Client: The target is aminoglycoside phosphotransferase from Actinomycetes.

Target sequence: MTIPDTWSRAVWRREAAPAIPSVQVTGGHMTSDGTRHHADYVGDSLWVVDYLPGRQLTREQATAAMRIAVAPERLEVDRWASLLGLTAAEARGFAELPVSA

Starting nanobody: DVQLVESGGGSVQAGGSLRLSCAASGRTSSIANVAWFRQAPGKEREFVVAIRVSDRGTSYADSVKGRFTISVDNAKDTVYLQMNSLKPEDTAVYYCAAILSVITSSGTNLYWGLGTQVTVSS

Predicted structure:
């Protein structure tokens, strides 16, 4: 999307931080348009994301994992990664694995 | 628990090759993903490559695609990183990391080796 070149208060925000990636939740499945990774509800308010096997996550943590998987490179993901107990580099690295199923 | 020991690091001239090994012991049957990360002095640790053990699915950082190859030897519980066409920019401590399919009582499923030094001279 392109914003006009005229100077105004709106111009100062046209190149602000990228929008937070959206995550959709339907029927116990968590998806996002920007990635094929997904998370699944496993009961007791817990979720599992496919690129972090064996980790039972809160919904907030699973949402963070999904947002990391679709986040553009310029978006800082440190706060989401810290919810998972990972550095940004660790989380992005594991999210690079292709989906297995 | 899982223990990871890296080996194969050393000094090499630019354009040369090295093969790193990551030998795993302990609960190795629970290892689902293995990755290599590296850290140069004064820089943040960065992702190099990962492999999912079950289907050998891989992902490489753009900076190493075509030059580095990860492989798994399940019989030896060892993961290898073949590094070809090495550049001075590849100089770093290389760390092996493993994600288990289970979380231990300590609340973690991510384990790290101690690292192995790779130095590439121009």
């Amino acid at each position: 999307m392109t914003i006009p070149d005229t100077w105004s208060r709106a111009v100062w925000r046209r190149e602000a931080a990228p929008a937070i990636p959206s995550v959709q939740v339907t029927g116990g499945h968590m998806t996002s348009d920007g990635t094929r990774h997904h998370a699944d509800y496993v009961g007791d308010s817990l979720w599992v994301v496919d690129y972090l096997p064996g980790r039972q996550l809160t919904r907030e943590q699973a949402t963070a994992a999904m947002r990391i998987a679709v986040a553009p490179e310029r978006l800082e993901v440190d706060r989401w990664a810290s919810l998972l107990g990972l550095t940004a580099a660790e989380a992005r690295g594991f999210a690079e694995l292709p989906v297995s199923a | 628990d899982v223990q990871l020991v890296e080996s194969g690091g050393g000094s090499v001239q630019a354009g040369g090759s090295l093969r790193l090994s990551c030998a795993a012991s302990g609960r190795t049957s629970s290892i689902a993903n293995v990755a290599w990360f590296r850290q140069a002095p004064g820089k943040e640790r960065e992702f190099v490559v990962a492999i999912r053990v079950s289907d050998r699915g891989t992902s490489y950082a753009d900076s190493v695609k075509g030059r580095f190859t990860i492989s798994v030897d399940n019989a030896k519980d060892t993961v290898y990183l073949q590094m070809n066409s090495l550049k001075p920019e590849d100089t770093a401590v290389y760390y092996c990391a493993a994600i288990l399919s289970v979380i231990t009582s300590s609340g973690t499923n991510l384990y790290w080796g101690l690292g192995t030094q790779v130095t590439v001279s121009s």

Consultant: Structures and binding changes here are computed, not measured, and reflect how a prediction model rates each variant's interface.

Client: The first round is S59D, in the nanobody's CDR2. What happens?

Consultant: S59 rests against target E96 and hydrogen-bonds to its backbone. The variant ranks far lower than the starting design, our reference, and cannot be placed reliably on the target. Aspartate probably disturbs a closely fitted hydrogen bond while bringing negative charge beside a glutamate.

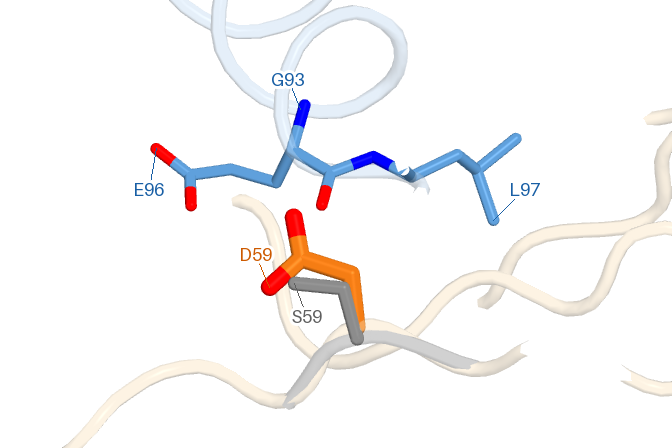
S59D laid onto the earlier pose near target G93, E96 and L97, with the old side chain gray, the new one orange and target residues blue. Dashes in these pictures mark polar contacts in a single prediction; some don't hold up in repeat predictions, and the text doesn't count them.

Client: What about T58L, next door?

Consultant: T58 only grazes target L97 and P98. The ranking is about level, so the reference stays. Leucine brushes just P98, and binder R45 loses its salt bridge to target E90. The extra hydrophobic bulk seems to find little to cover.

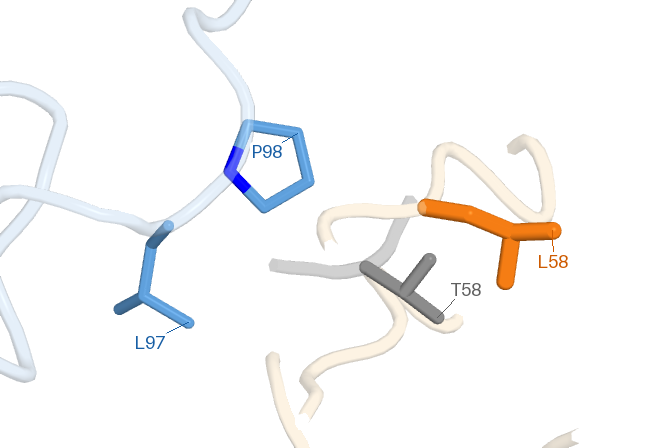
T58L beside target L97 and P98.

Client: And R52K, which keeps the positive charge?

Consultant: In CDR2, R52 hydrogen-bonds to the backbone of target P98 and lies against S100. Lysine ranks far lower, with no dependable binding arrangement. Charge alone is apparently insufficient: arginine's flat guanidinium group offers reach and hydrogen-bonding geometry that lysine cannot copy.

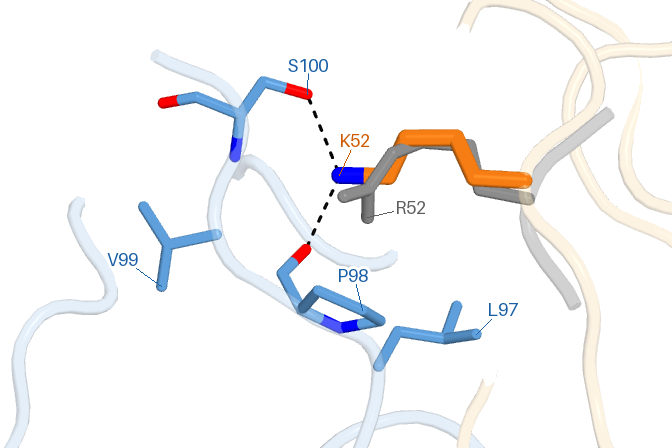
R52K with target L97, P98, V99 and S100.

Client: How does I99T fare in CDR3?

Consultant: I99 sits against target P53 and F94. This mutation ranks lower and leaves the docking uncertain. A smaller, more polar side chain probably covers those two nonpolar rings less well.

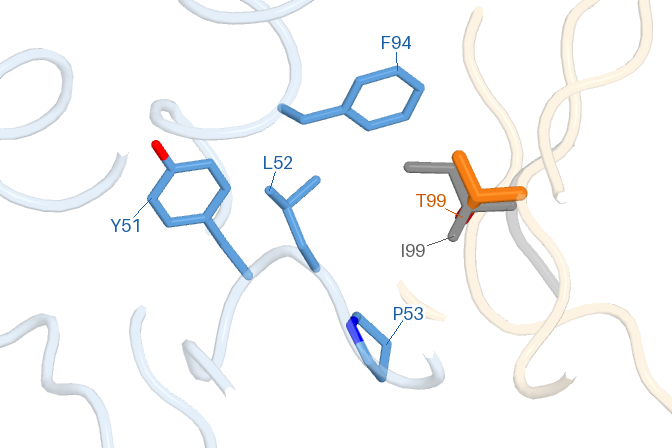
I99T near target Y51, L52, P53 and F94.

Client: What does S101T do in the same loop?

Consultant: Binder S101 lightly touches target P53 and G54. Threonine ranks lower, and its contacts cannot be trusted. The added methyl might crowd the loop, though such faint original contacts explain little.

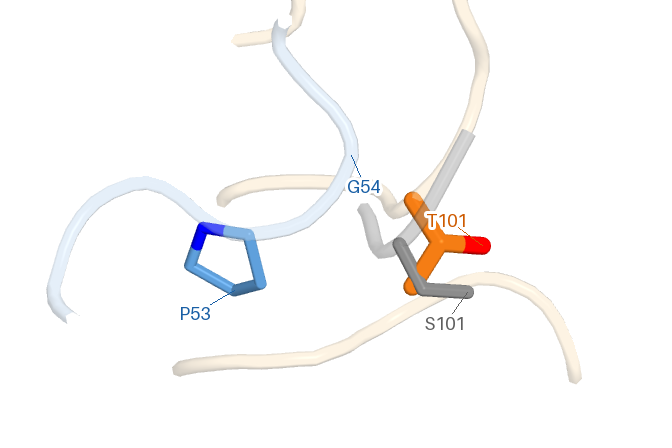
S101T next to target P53 and G54.

Client: Suppose CDR1 takes N33R?

Consultant: N33 lies against target F94 and L97. The result ranks below the reference, without a settled placement. A long, charged side chain may be hard to accommodate against these hydrophobic residues.

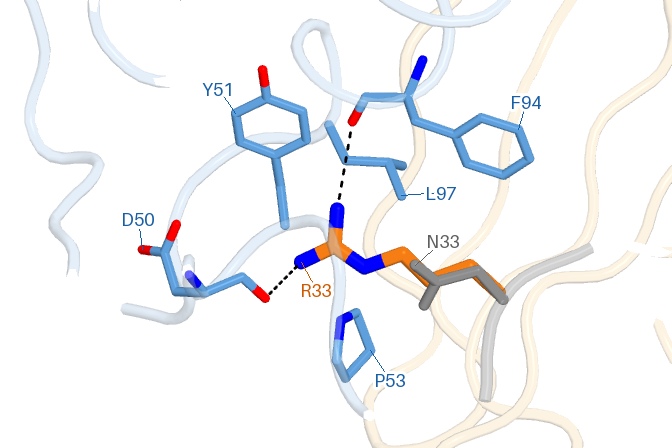
N33R among target D50, Y51, P53, F94 and L97.

Client: And A50K in CDR2?

Consultant: Binder A50 meets target L97. Lysine ranks far lower, and no reliable complex emerges. Alanine's methyl likely fills a tight space with neither room for lysine nor water for its charge.

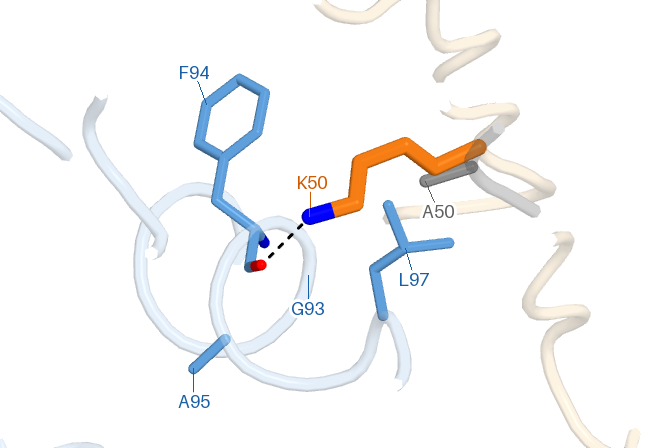
A50K with target G93, F94, A95 and L97.

Client: What comes of D55S?

Consultant: D55, also in CDR2, just skims target S100. The serine variant ranks far lower, with its position on the target unresolved. That slight contact doesn't explain the drop; perhaps aspartate helps hold the loop in shape.

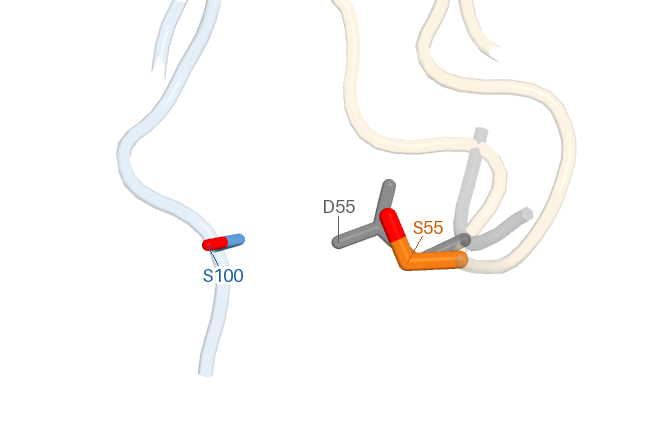
D55S beside target S100.

Client: Back in CDR3, how about I99R?

Consultant: This replaces the isoleucine lying on target P53 and F94. It ranks far lower and yields no trustworthy fit. Burying a charge against that nonpolar patch is probably costly.

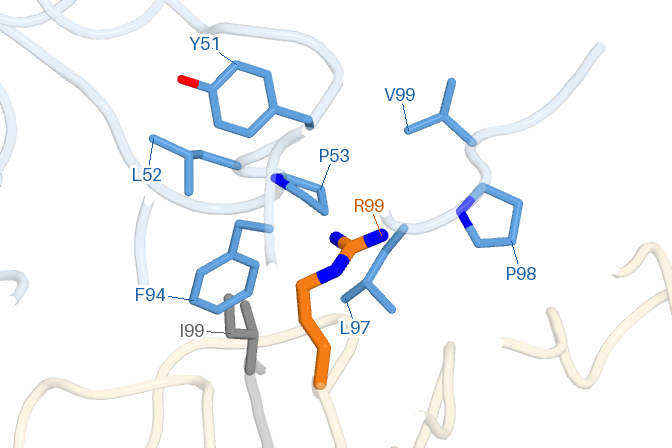
I99R amid target residues including L52, P53, F94 and L97.

Client: What is the effect of A32D?

Consultant: A32, in CDR1, leans on target P53. Aspartate ranks lower, leaving the binding mode unclear. A proline ring suits a methyl neighbor and presumably offers a carboxylate nothing in exchange for the water it sheds.

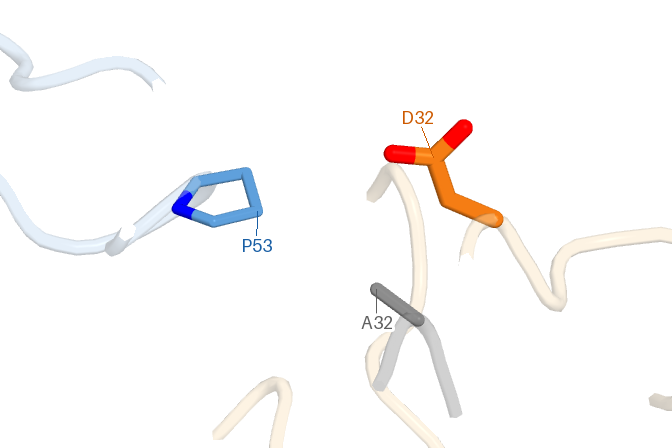
A32D next to target P53.

Client: And S101V?

Consultant: The binder's serine makes only glancing contact with target P53 and G54. Valine ranks lower, with no convincing placement. Both valine and threonine branch at the beta carbon, so the loop may prefer a small, unbranched residue here.

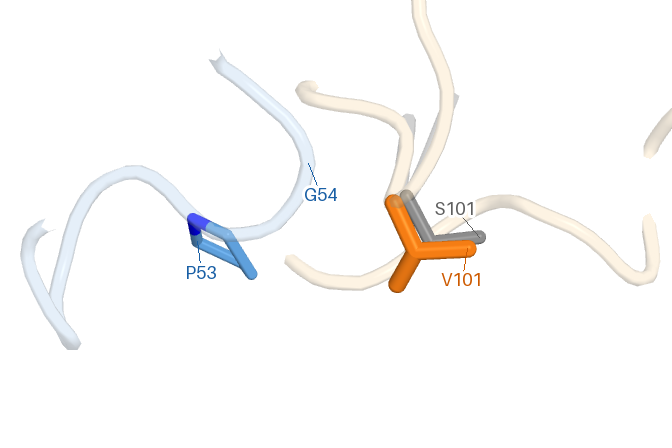
S101V near target P53 and G54.

Client: How does S59T compare with the reference?

Consultant: S59 supplies the hydrogen bond to the backbone of target E96. Threonine ranks far lower, and the complex is too uncertain to read. Since the hydroxyl is retained, this result and the aspartate one suggest that size and exact geometry matter.

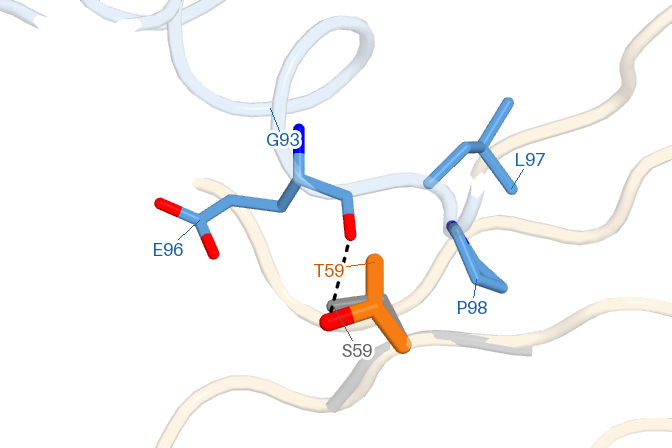
S59T with target G93, E96, L97 and P98.

Client: What about D55E?

Consultant: Binder D55 has just its faint contact with target S100. Glutamate ranks lower, again without a dependable pose. The drop is smaller than with serine, so keeping the charge may help, while aspartate's shorter length also seems to count.

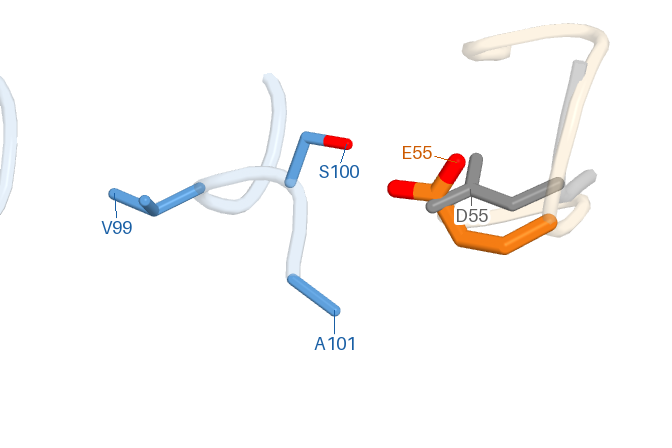
D55E alongside target V99, S100 and A101.

Client: Where does I99M land?

Consultant: The binder's isoleucine covers target P53 and F94. Methionine ranks higher, and this design becomes the reference. M99 keeps both contacts and adds target L52, although binder F47 loses contact with target E96. A longer, flexible, uncharged side chain seems to follow this patch better than isoleucine, without the polarity of threonine or arginine.

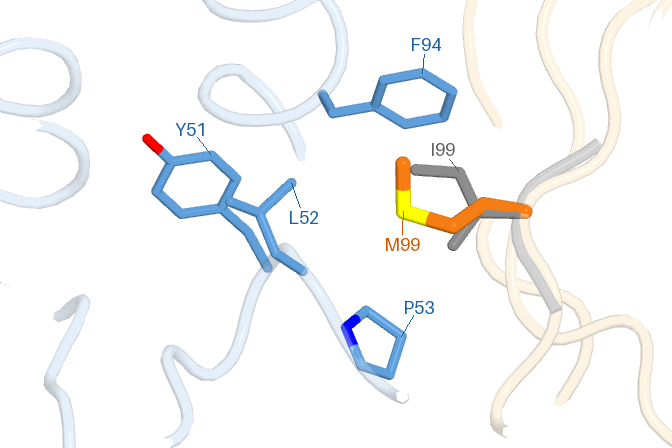
I99M with target Y51, L52, P53 and F94.

Client: With M99 in place, what does G57P do?

Consultant: G57, in CDR2, brushes target L97 and P98. The variant ranks lower. Proline does settle against target P98, but its ring restricts the backbone, possibly ruling out a loop shape that glycine allows.

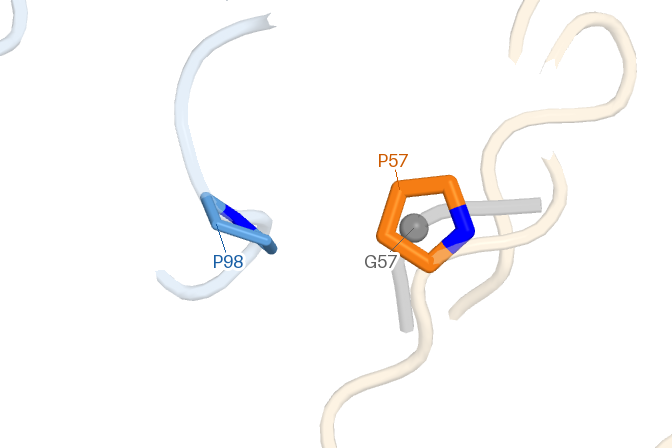
G57P beside target P98.

Client: And T58S?

Consultant: Binder T58 is in marginal contact with target L97 and P98. Serine ranks higher and joins M99 in the reference. It touches the same residues just as lightly, so contacts don't explain the gain. With leucine about neutral earlier, bulk appears unnecessary here.

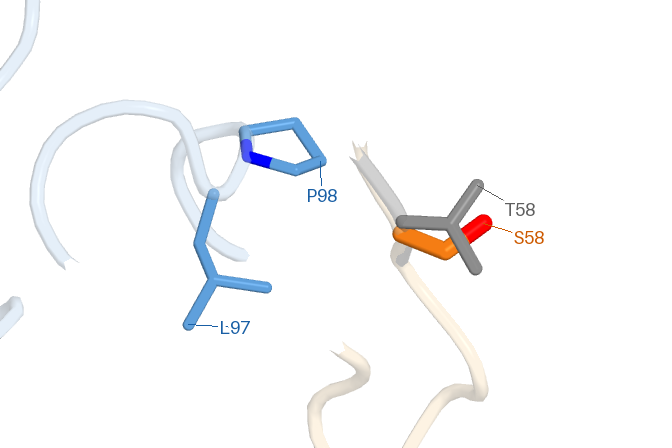
T58S near target L97 and P98.

Client: How does the round with L110V go?

Consultant: L110, in CDR3, presses on target F94. The rank is essentially unchanged, and the reference keeps leucine. Valine contacts target E90 as well as F94, and binder I103 picks up target R55, while binder F37 loses target E90. These shifts may simply cancel.

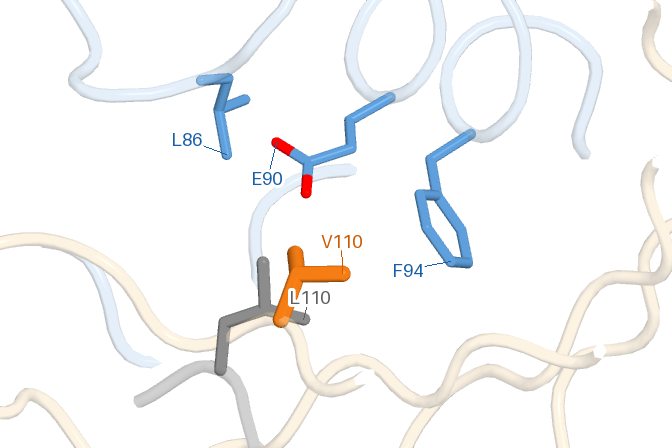
L110V with target L86, E90 and F94.

Client: What happens with D55H?

Consultant: In this reference, binder D55 grazes target S100 and A101. Histidine ranks far lower. It makes fuller contact with target S100, and binder R52 gains target L97, so contacts don't account for the fall. As with serine and glutamate, the cause may be losing a short acidic group that organizes CDR2.

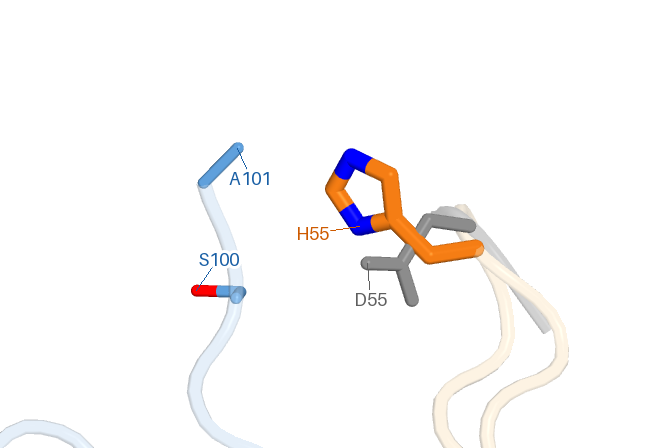
D55H next to target S100 and A101.

Client: And N33Q?

Consultant: Binder N33 rests on target F94 and L97. Glutamine ranks higher and is carried forward. It keeps those contacts, adds target P53 and hydrogen-bonds to the backbone of target Y51, while binder A32 regains contact with that proline. The extra methylene likely brings a neutral amide within reach of the backbone, without arginine's bulk and charge.

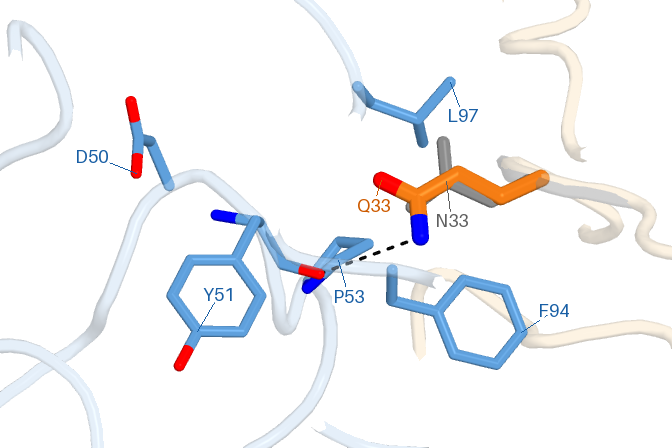
N33Q among target D50, Y51, P53, F94 and L97.

Client: Which design is best overall?

Consultant: The one carrying N33Q/T58S/I99M, which ranks far higher than the start and has a confidently predicted interface.

Final sequence: DVQLVESGGGSVQAGGSLRLSCAASGRTSSIAQVAWFRQAPGKEREFVVAIRVSDRGSSYADSVKGRFTISVDNAKDTVYLQMNSLKPEDTAVYYCAAMLSVITSSGTNLYWGLGTQVTVSS

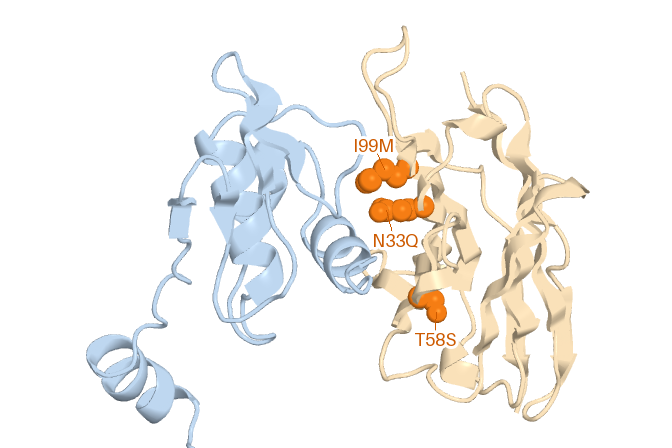
The whole final complex, with the target pale blue, the binder pale orange and the side chains of N33Q/T58S/I99M as orange spheres.

Client: So what does this target want from a binder?

Consultant: The predictions favor uncharged, well-fitted side chains over target L52, P53, F94 and L97. On the binder, that means flexible, hydrophobic M99, the neutral amide of Q33 and small alanines at 32 and 50. Binder A35 and L110 also cover target F94, while framework aromatics F37, F47 and W112 line the target's helix at A89, E90 and G93.

They also favor hydrogen bonds to the target's backbone: binder Q33 to target Y51, binder R52 to target P98, and binder S59 to target E96. Binder N109 adds one to target P53, though no mutation tests it.

Elsewhere on the binder, they favor serine at 58 and keeping D55, G57 and S101, despite their light contacts. For predicted binding, avoid new charges at 32, 33, 50, 59 and 99, and be wary of seemingly conservative swaps such as R52K and S59T, where exact shape appears to matter as much as chemical class.